Researcher: The target is a bacterial FlgD/Vpr Ig-like domain-containing protein: MHQNYPNPFNPSTEIRFEIPTARDVQLRIYNQLGQTVRTLVDNRMKAGTYALEWDGQDQMGRSVASGVYFYNLEAGDFNQIRKMTLVK

The starting antibody Fv is: VH: QVQLVQSGPEVKKPGASVKVSCKASGYNFTSSFISWVRQAPGQGLEWLGWIMIHADKTNYAQKFQGRVTMTTDTSTSTASMELRSLRSDDTAVYYCARMLVVDVNADDDEDDGEEYPWGQGTLVTVSS VL: DIQMTQSPVSLSASVGDRVTITCRASQSILKYLNWYQQKPGRAPKLLIYYASRLATGGPSRFSGRGSETEFSLTISSLQPEDFATYYCQQDYSSPYTFGQGTKLEIK

In silico complex, binder last:
Amino acid sequence: MHQNYPNPFNPSTEIRFEIPTARDVQLRIYNQLGQTVRTLVDNRMKAGTYALEWDGQDQMGRSVASGVYFYNLEAGDFNQIRKMTLVK
Amino acid sequence: QVQLVQSGPEVKKPGASVKVSCKASGYNFTSSFISWVRQAPGQGLEWLGWIMIHADKTNYAQKFQGRVTMTTDTSTSTASMELRSLRSDDTAVYYCARMLVVDVNADDDEDDGEEYPWGQGTLVTVSS
Amino acid sequence: DIQMTQSPVSLSASVGDRVTITCRASQSILKYLNWYQQKPGRAPKLLIYYASRLATGGPSRFSGRGSETEFSLTISSLQPEDFATYYCQQDYSSPYTFGQGTKLEIK
Repeated sequence: MHQNYPNPFNPSTEIRFEIPTARDVQLRIYNQLGQTVRTLVDNRMKAGTYALEWDGQDQMGRSVASGVYFYNLEAGDFNQIRKMTLVK
Repeated sequence: QVQLVQSGPEVKKPGASVKVSCKASGYNFTSSFISWVRQAPGQGLEWLGWIMIHADKTNYAQKFQGRVTMTTDTSTSTASMELRSLRSDDTAVYYCARMLVVDVNADDDEDDGEEYPWGQGTLVTVSS
Repeated sequence: DIQMTQSPVSLSASVGDRVTITCRASQSILKYLNWYQQKPGRAPKLLIYYASRLATGGPSRFSGRGSETEFSLTISSLQPEDFATYYCQQDYSSPYTFGQGTKLEIK
């Protein structure tokens, strides 16, 4: 999973990742308190290269505050988390 | 008042494991992160990883992936780091620290009023 | 991994001197650069975060500047308690690497 671009972002950023073989994938956004803000992916995905957008909205479609956020990709045994910065 | 207190020194043989504990007080432990850093005698600082406590998510340095496990017990406000398959070059002082997460909206001249202490350190000696 | 290179590795200075220590990143880290002070036998202490923000309780004689790849820590007038080793650290991208340290000694 790659570092998001743009970073910092307003209000949208792109998260790129590769899936080597078909598997269950989760991509979640957390705030600095460790609370889940948004689930972007929670399904089985085929092998491939993906680019997903986060629009700076929570699961209810509300705009989140400027700040540091964390995005976590889980895909089988793969688990990676990275930091991103939203600046409005 | 914000404080991290670590477990006492350990002496281990190569191939063993060690678990260092870190008890937090004076702030909201569950809504925070703990970083782990080590320092070999006479050497610089080496980052091991962090844990996001509320979500129970970990980020390990690739060098330690597969040998390190970071956990927390929120009922006792305690973080722990376990390092397995010890080698003599794992001899170091191991530190826990409250991880800084910057408020990018604050002025550069503003004091955020938060403390980011380190524990006192735990010497782990690996020798045959 | 992002490599952090400090300069100088060591220096000698007198009380009252102005001292500048530099830190260079192998790629842009924006302003995600922290400075720590460490005295012998003690844990590191956060001095500066986000390149230029003074940590709570930190002395005002310490200042940080820089962005992208080039950063510096300045002590405007050295005090006896400032003789220590100083580390920079990037917290932009994991692993959150440290510089090799700068030992500041009394002349």

Where do they meet?

Modeller: On the target's strands around Tyr30, Val68, Phe70 and Asn79 to Thr85, and on nearby loops, including Gln32 to Gly34. VH covers Phe70, Ile81 and that loop, while VL meets Lys83 and Thr85. Numbering is sequential along each chain. All structures and binding outcomes here are computed, not measured.

Researcher: What happens with VH Asn28 to Thr and VH Leu100 to Ala?

Modeller: Predicted binding is about the same, so the starting design stays. Neither Asn28 nor Thr28 keeps contact with the target, and Ala100 only grazes target Gln32, which suggests these side chains contribute little.

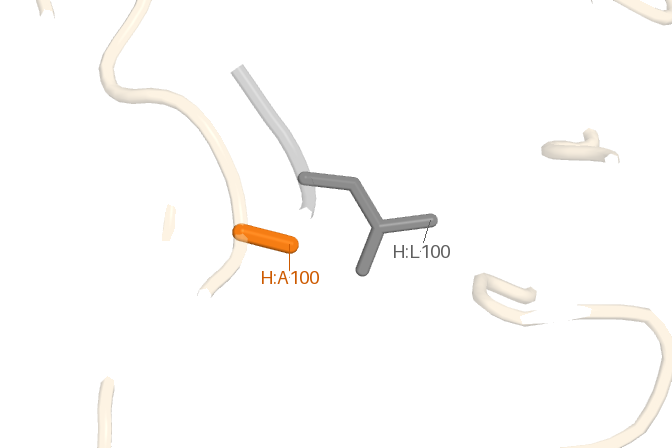
VH Leu100 to Ala, with the old side chain gray and the new one orange; target residues, blue in other close-ups, are too distant to appear. Each close-up shows one of several predicted models, with close polar atoms joined by dashes; the discussion ignores those that don't recur across predictions.

Researcher: And VH Val104 to Ile with VL Tyr32 to Thr?

Modeller: This mutant is predicted to bind worse and is dropped. Ile104 keeps valine's contacts with target Gly67 and Thr85 and adds Ser66. Short Thr32, however, loses tyrosine's packing on target Lys83 and its hydrogen bond to Thr85, the likelier cause.

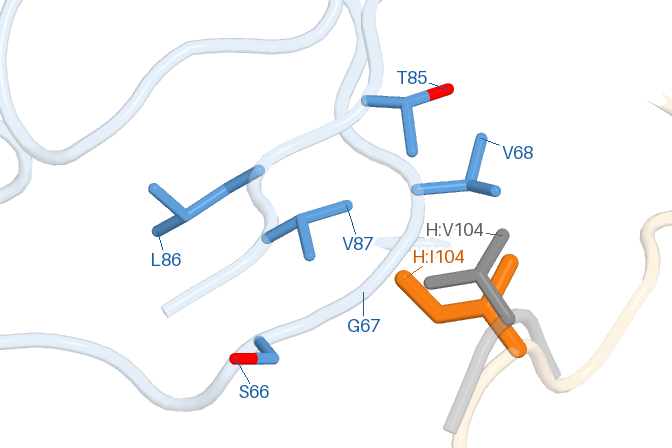
VH Val104 to Ile, near target Ser66, Gly67, Val68 and Thr85.

Researcher: What about VH Asn59 to Phe with VL Tyr32 to Trp?

Modeller: The pair is predicted to bind far better and becomes the best design so far. Asn59 meets only target Ile81, whereas Phe59 spans Asn72, Asn79 and Ile81, and the neighboring VH Thr58 backbone gains a hydrogen bond to Asn79. Trp32 gives up the bond to target Thr85 but covers Val68 as well as Lys83. Both larger side chains plausibly bury more surface, though this mutant cannot divide the credit.

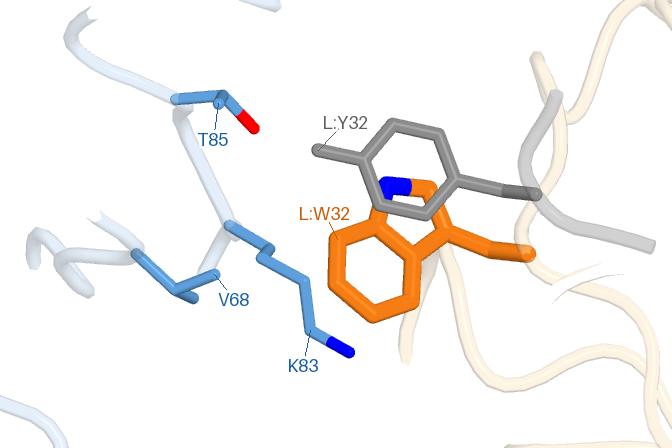
VL Tyr32 to Trp, beside target Val68, Lys83 and Thr85.

Researcher: From there, VH Phe33 to Asp?

Modeller: That is computed to be unfavorable, and Phe33 stays. The ring lies against target Gln32, Leu33, Gly34 and Phe70. With aspartate the antibody adopts a different pose, and Asp33 hydrogen-bonds to target Thr49. A small charged group probably cannot replace the ring on this largely nonpolar patch.

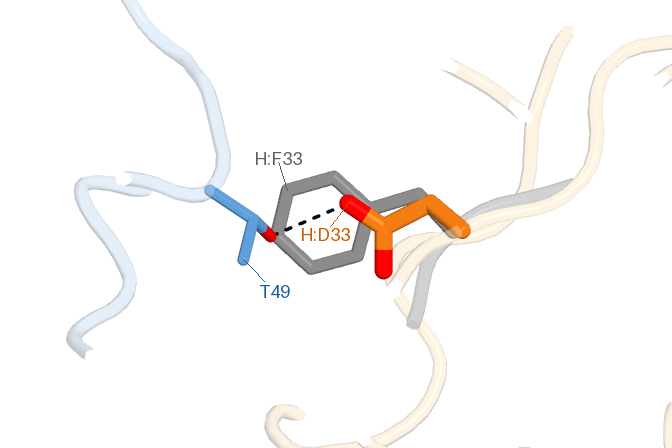
VH Phe33 to Asp with target Thr49, the old binder laid onto the new pose.

Researcher: How does VH Val101 to Phe fare?

Modeller: It is predicted to stabilize the complex and is carried forward. Valine reaches only target Gln32, while phenylalanine also reaches Leu33. The added hydrophobic contact likely explains the gain.

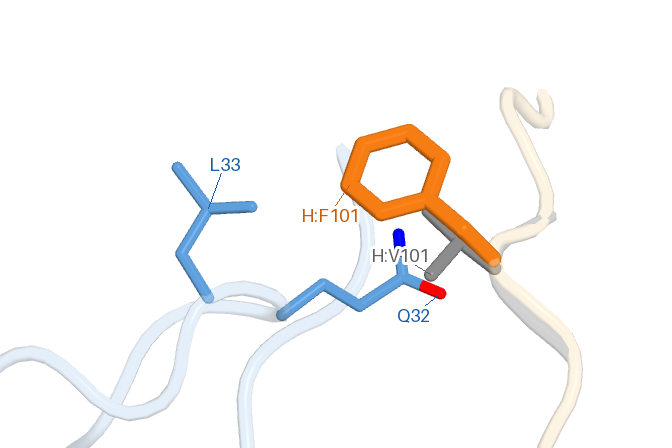
VH Val101 to Phe, next to target Gln32 and Leu33.

Researcher: And VH Trp50 to Phe with VH His54 to Ser?

Modeller: Together they are computed to be favorable, giving a new best design so far. Yet both lose contacts. Phe50 keeps target Ile81 but not Phe70. Ser54 still sits against target Gly34, without histidine's hydrogen bond to that backbone or its contact with Gln35. Elsewhere, VL Asp91 gains a salt bridge with target Lys83, VL Tyr92 meets Arg82, and VH Val104 shifts from Gly67 to Val68. Smaller side chains may let the antibody settle more closely.

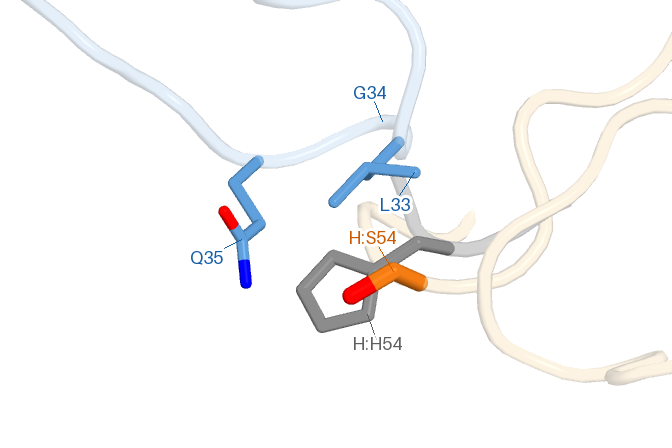
VH His54 to Ser, by target Leu33, Gly34 and Gln35.

Researcher: What about VH Ser31 to Pro with VL Tyr96 to Asp?

Modeller: The mutant is predicted to bind far worse and is set aside. Pro31 touches target Leu33 just as serine does. Tyr96 brushes target Phe70, Ile81 and Lys83, while Asp96 makes no lasting contact, and VL Tyr92 loses its hold on Gln3 and Arg82. A charge near hydrophobic residues could be costly, but so could proline's constraint on the loop.

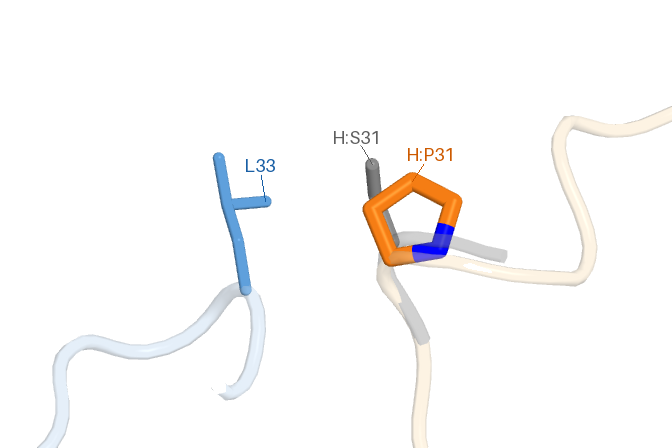
VH Ser31 to Pro, beside target Leu33.

Researcher: VH Val102 to Trp with VL Leu30 to Gln?

Modeller: These substitutions are predicted to destabilize the complex, so neither is kept. Val102's backbone hydrogen-bonds to target Gln32, whereas Trp102 merely skims Gln32 and Val68, perhaps because its bulk shifts the loop. Gln30 trades leucine's packing on target Gln3 for a hydrogen bond to Asn7. Either could be responsible.

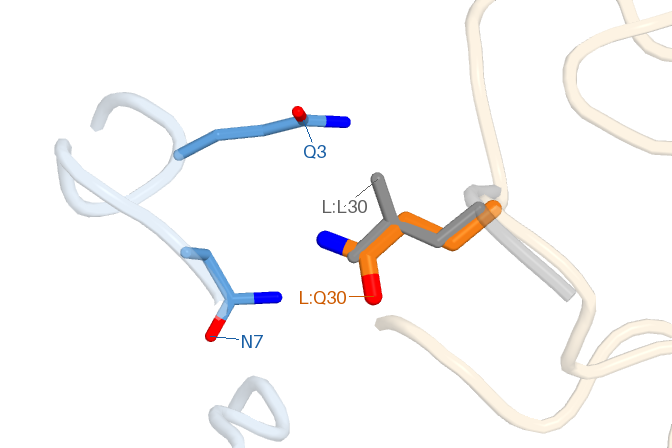
VL Leu30 to Gln, with target Gln3 and Asn7.

Researcher: What if VH Ser54 goes to His and VL Trp32 to Tyr?

Modeller: Predicted binding is worse, and the best design so far stands. His54 regains target Gln35, and Tyr32 regains its hydrogen bond to target Thr85 while still touching Val68 and Lys83. However, VH Val104 leaves Val68, and VL Ser93 loses a hydrogen bond to target Gln80. Those shifts may outweigh the restored contacts.

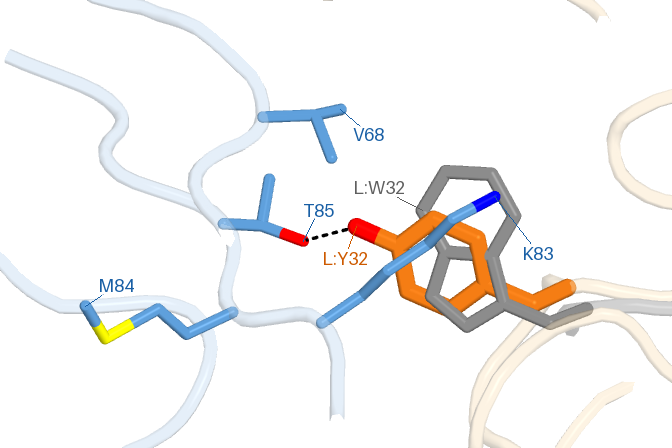
VL Trp32 to Tyr, among target Val68, Lys83, Met84 and Thr85.

Researcher: And VH Phe59 to Tyr with VH Asn105 to Lys?

Modeller: The combination is computed to be unfavorable and is not adopted. Tyr59 keeps phenylalanine's three partners and adds a hydrogen bond to target Asn72, but the VH Thr58 backbone loses its bond to Asn79. Lys105 rests against target Ser66, which asparagine only grazes. The hydroxyl may disturb the fit, though lysine's share is unknown.

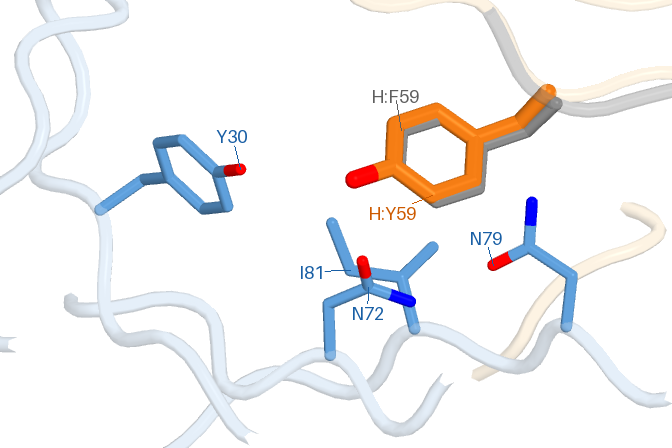
VH Phe59 to Tyr, with target Tyr30, Asn72, Asn79 and Ile81.

Researcher: Suppose VH Phe59 to Tyr comes with VH Phe101 to Trp instead?

Modeller: That mutant is predicted to bind far worse, so both phenylalanines stay. Tyr59 now retains only a faint contact with target Ile81. Trp101 keeps target Gln32 but loses Leu33, as does VH Phe33. The larger side chains seem to fit poorly together, weakening two patches at once.

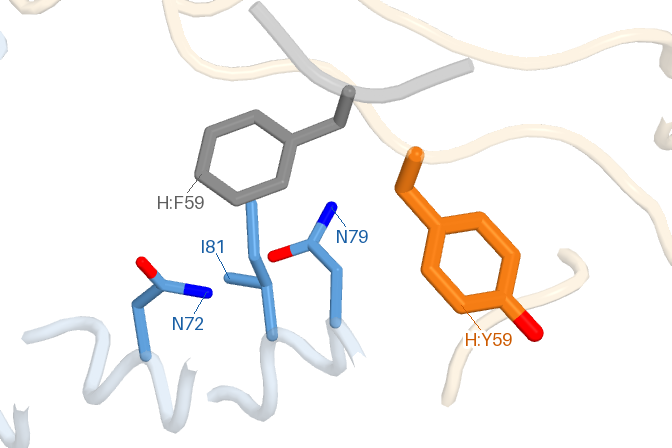
VH Phe59 to Tyr, near target Asn72, Asn79 and Ile81.

Researcher: What about VH Phe50 to Arg with VL Ser94 to Tyr?

Modeller: The pair is computed to be strongly unfavorable and is discarded. No reliable pose emerges, so the new contacts are unknown. In the best design so far, Phe50 lies against target Ile81, and Ser94 hydrogen-bonds to that residue's backbone through both its own backbone and its hydroxyl. Adding charge and bulk there could disrupt this fit.

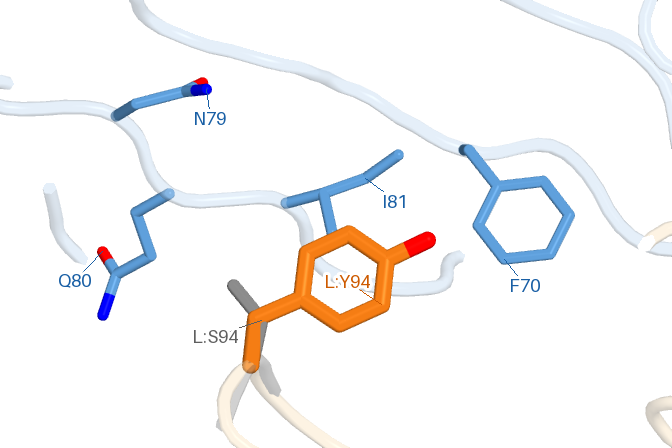
VL Ser94 to Tyr laid onto the earlier pose, with target Phe70, Asn79, Gln80 and Ile81.

Researcher: VH Ser31 to Leu with VH Val104 to Leu?

Modeller: The computed effect is roughly neutral, and the design stays unchanged. Leu31 adds target Gln35 to its Leu33 contact, and Leu104 adds target Thr85 to Val68. There appears to be room for both, but the extra contacts bring no clear benefit.

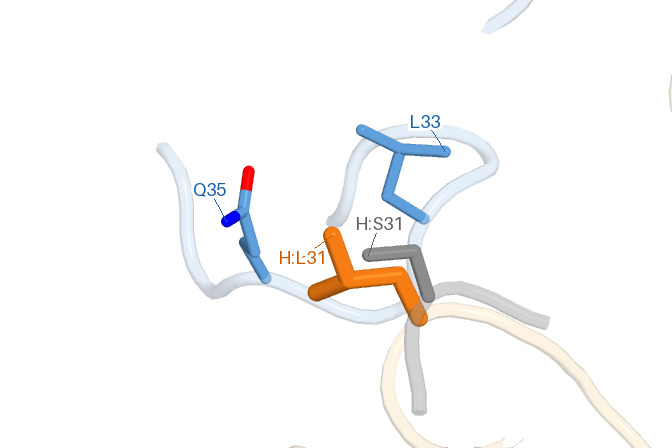
VH Ser31 to Leu, beside target Leu33 and Gln35.

Researcher: And VH Phe101 to Tyr?

Modeller: It is predicted to bind about equally well, so Phe101 remains. Both rings cover target Gln32 and Leu33, suggesting that the ring matters and the hydroxyl is simply tolerated.

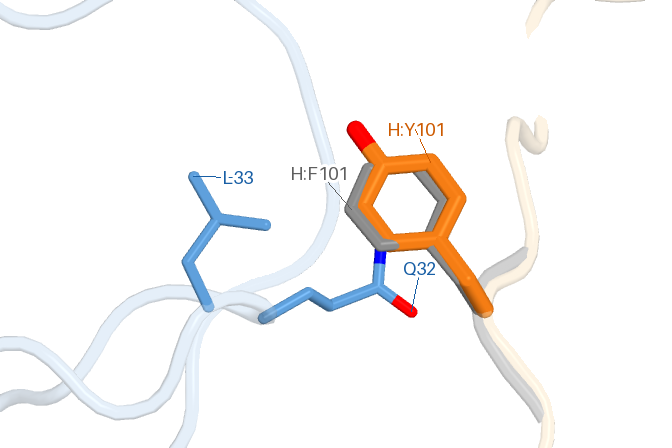
VH Phe101 to Tyr, against target Gln32 and Leu33.

Researcher: What does VL Trp32 to Tyr do alone?

Modeller: The substitution is predicted to destabilize the complex, and Trp32 stays. Tyrosine touches target Val68 and Lys83 and adds the Thr85 hydrogen bond, but VH Val104 again slips off Val68. This isolates a preference for tryptophan, whose broader surface is probably worth more than that bond.

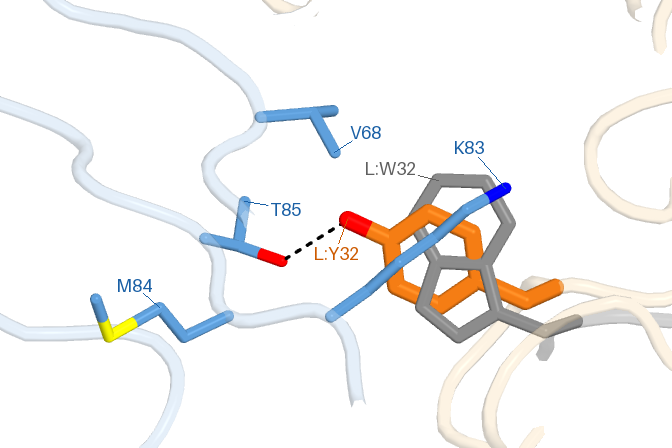
VL Trp32 to Tyr alone, with target Val68, Lys83, Met84 and Thr85.

Researcher: Which design comes out best overall?

Modeller: The one carrying VH Trp50 to Phe, His54 to Ser, Asn59 to Phe and Val101 to Phe, plus VL Tyr32 to Trp. It is predicted to bind far better than the start, with a confidently modelled interface: VH: QVQLVQSGPEVKKPGASVKVSCKASGYNFTSSFISWVRQAPGQGLEWLGFIMISADKTFYAQKFQGRVTMTTDTSTSTASMELRSLRSDDTAVYYCARMLFVDVNADDDEDDGEEYPWGQGTLVTVSS VL: DIQMTQSPVSLSASVGDRVTITCRASQSILKWLNWYQQKPGRAPKLLIYYASRLATGGPSRFSGRGSETEFSLTISSLQPEDFATYYCQQDYSSPYTFGQGTKLEIK

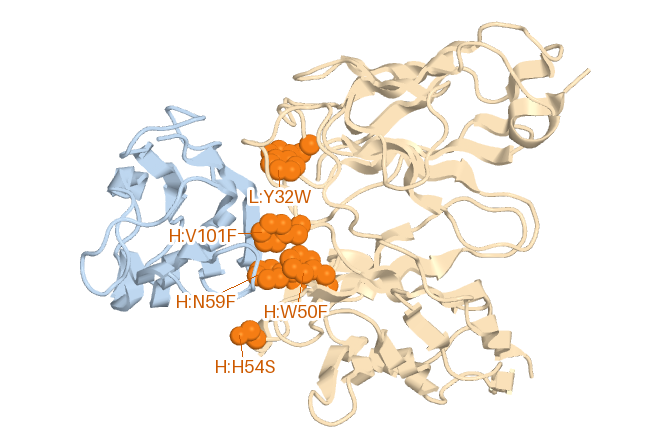
The final complex, with the target pale blue, the binder pale orange and side chains that differ from the start as orange spheres.

Researcher: So what does this target want from a binder?

Modeller: The predictions favor well-fitted aromatic rings: Phe at VH 33 across target Gln32 to Gly34 and Phe70, Phe or Tyr at VH 101 on Gln32 and Leu33, Phe at VH 59 over Asn72, Asn79 and Ile81, and Trp at VL 32 on Val68 and Lys83. VH Phe50 and Ser54 are favored as a pair.

The favored design also has polar anchors. VL Tyr92 and Ser94 pair with the target backbone at Lys83 and Ile81, while VL Asp91 and VH Lys57 form salt bridges with target Lys83 and Glu74.

The predictions argue against trading ring coverage for a hydrogen bond, and against aspartate at VH 33. More tentatively, since these substitutions come in pairs, they disfavor charge at VH 50 or VL 96, Tyr at VH 59 or VL 94, and Trp at VH 101 or 102.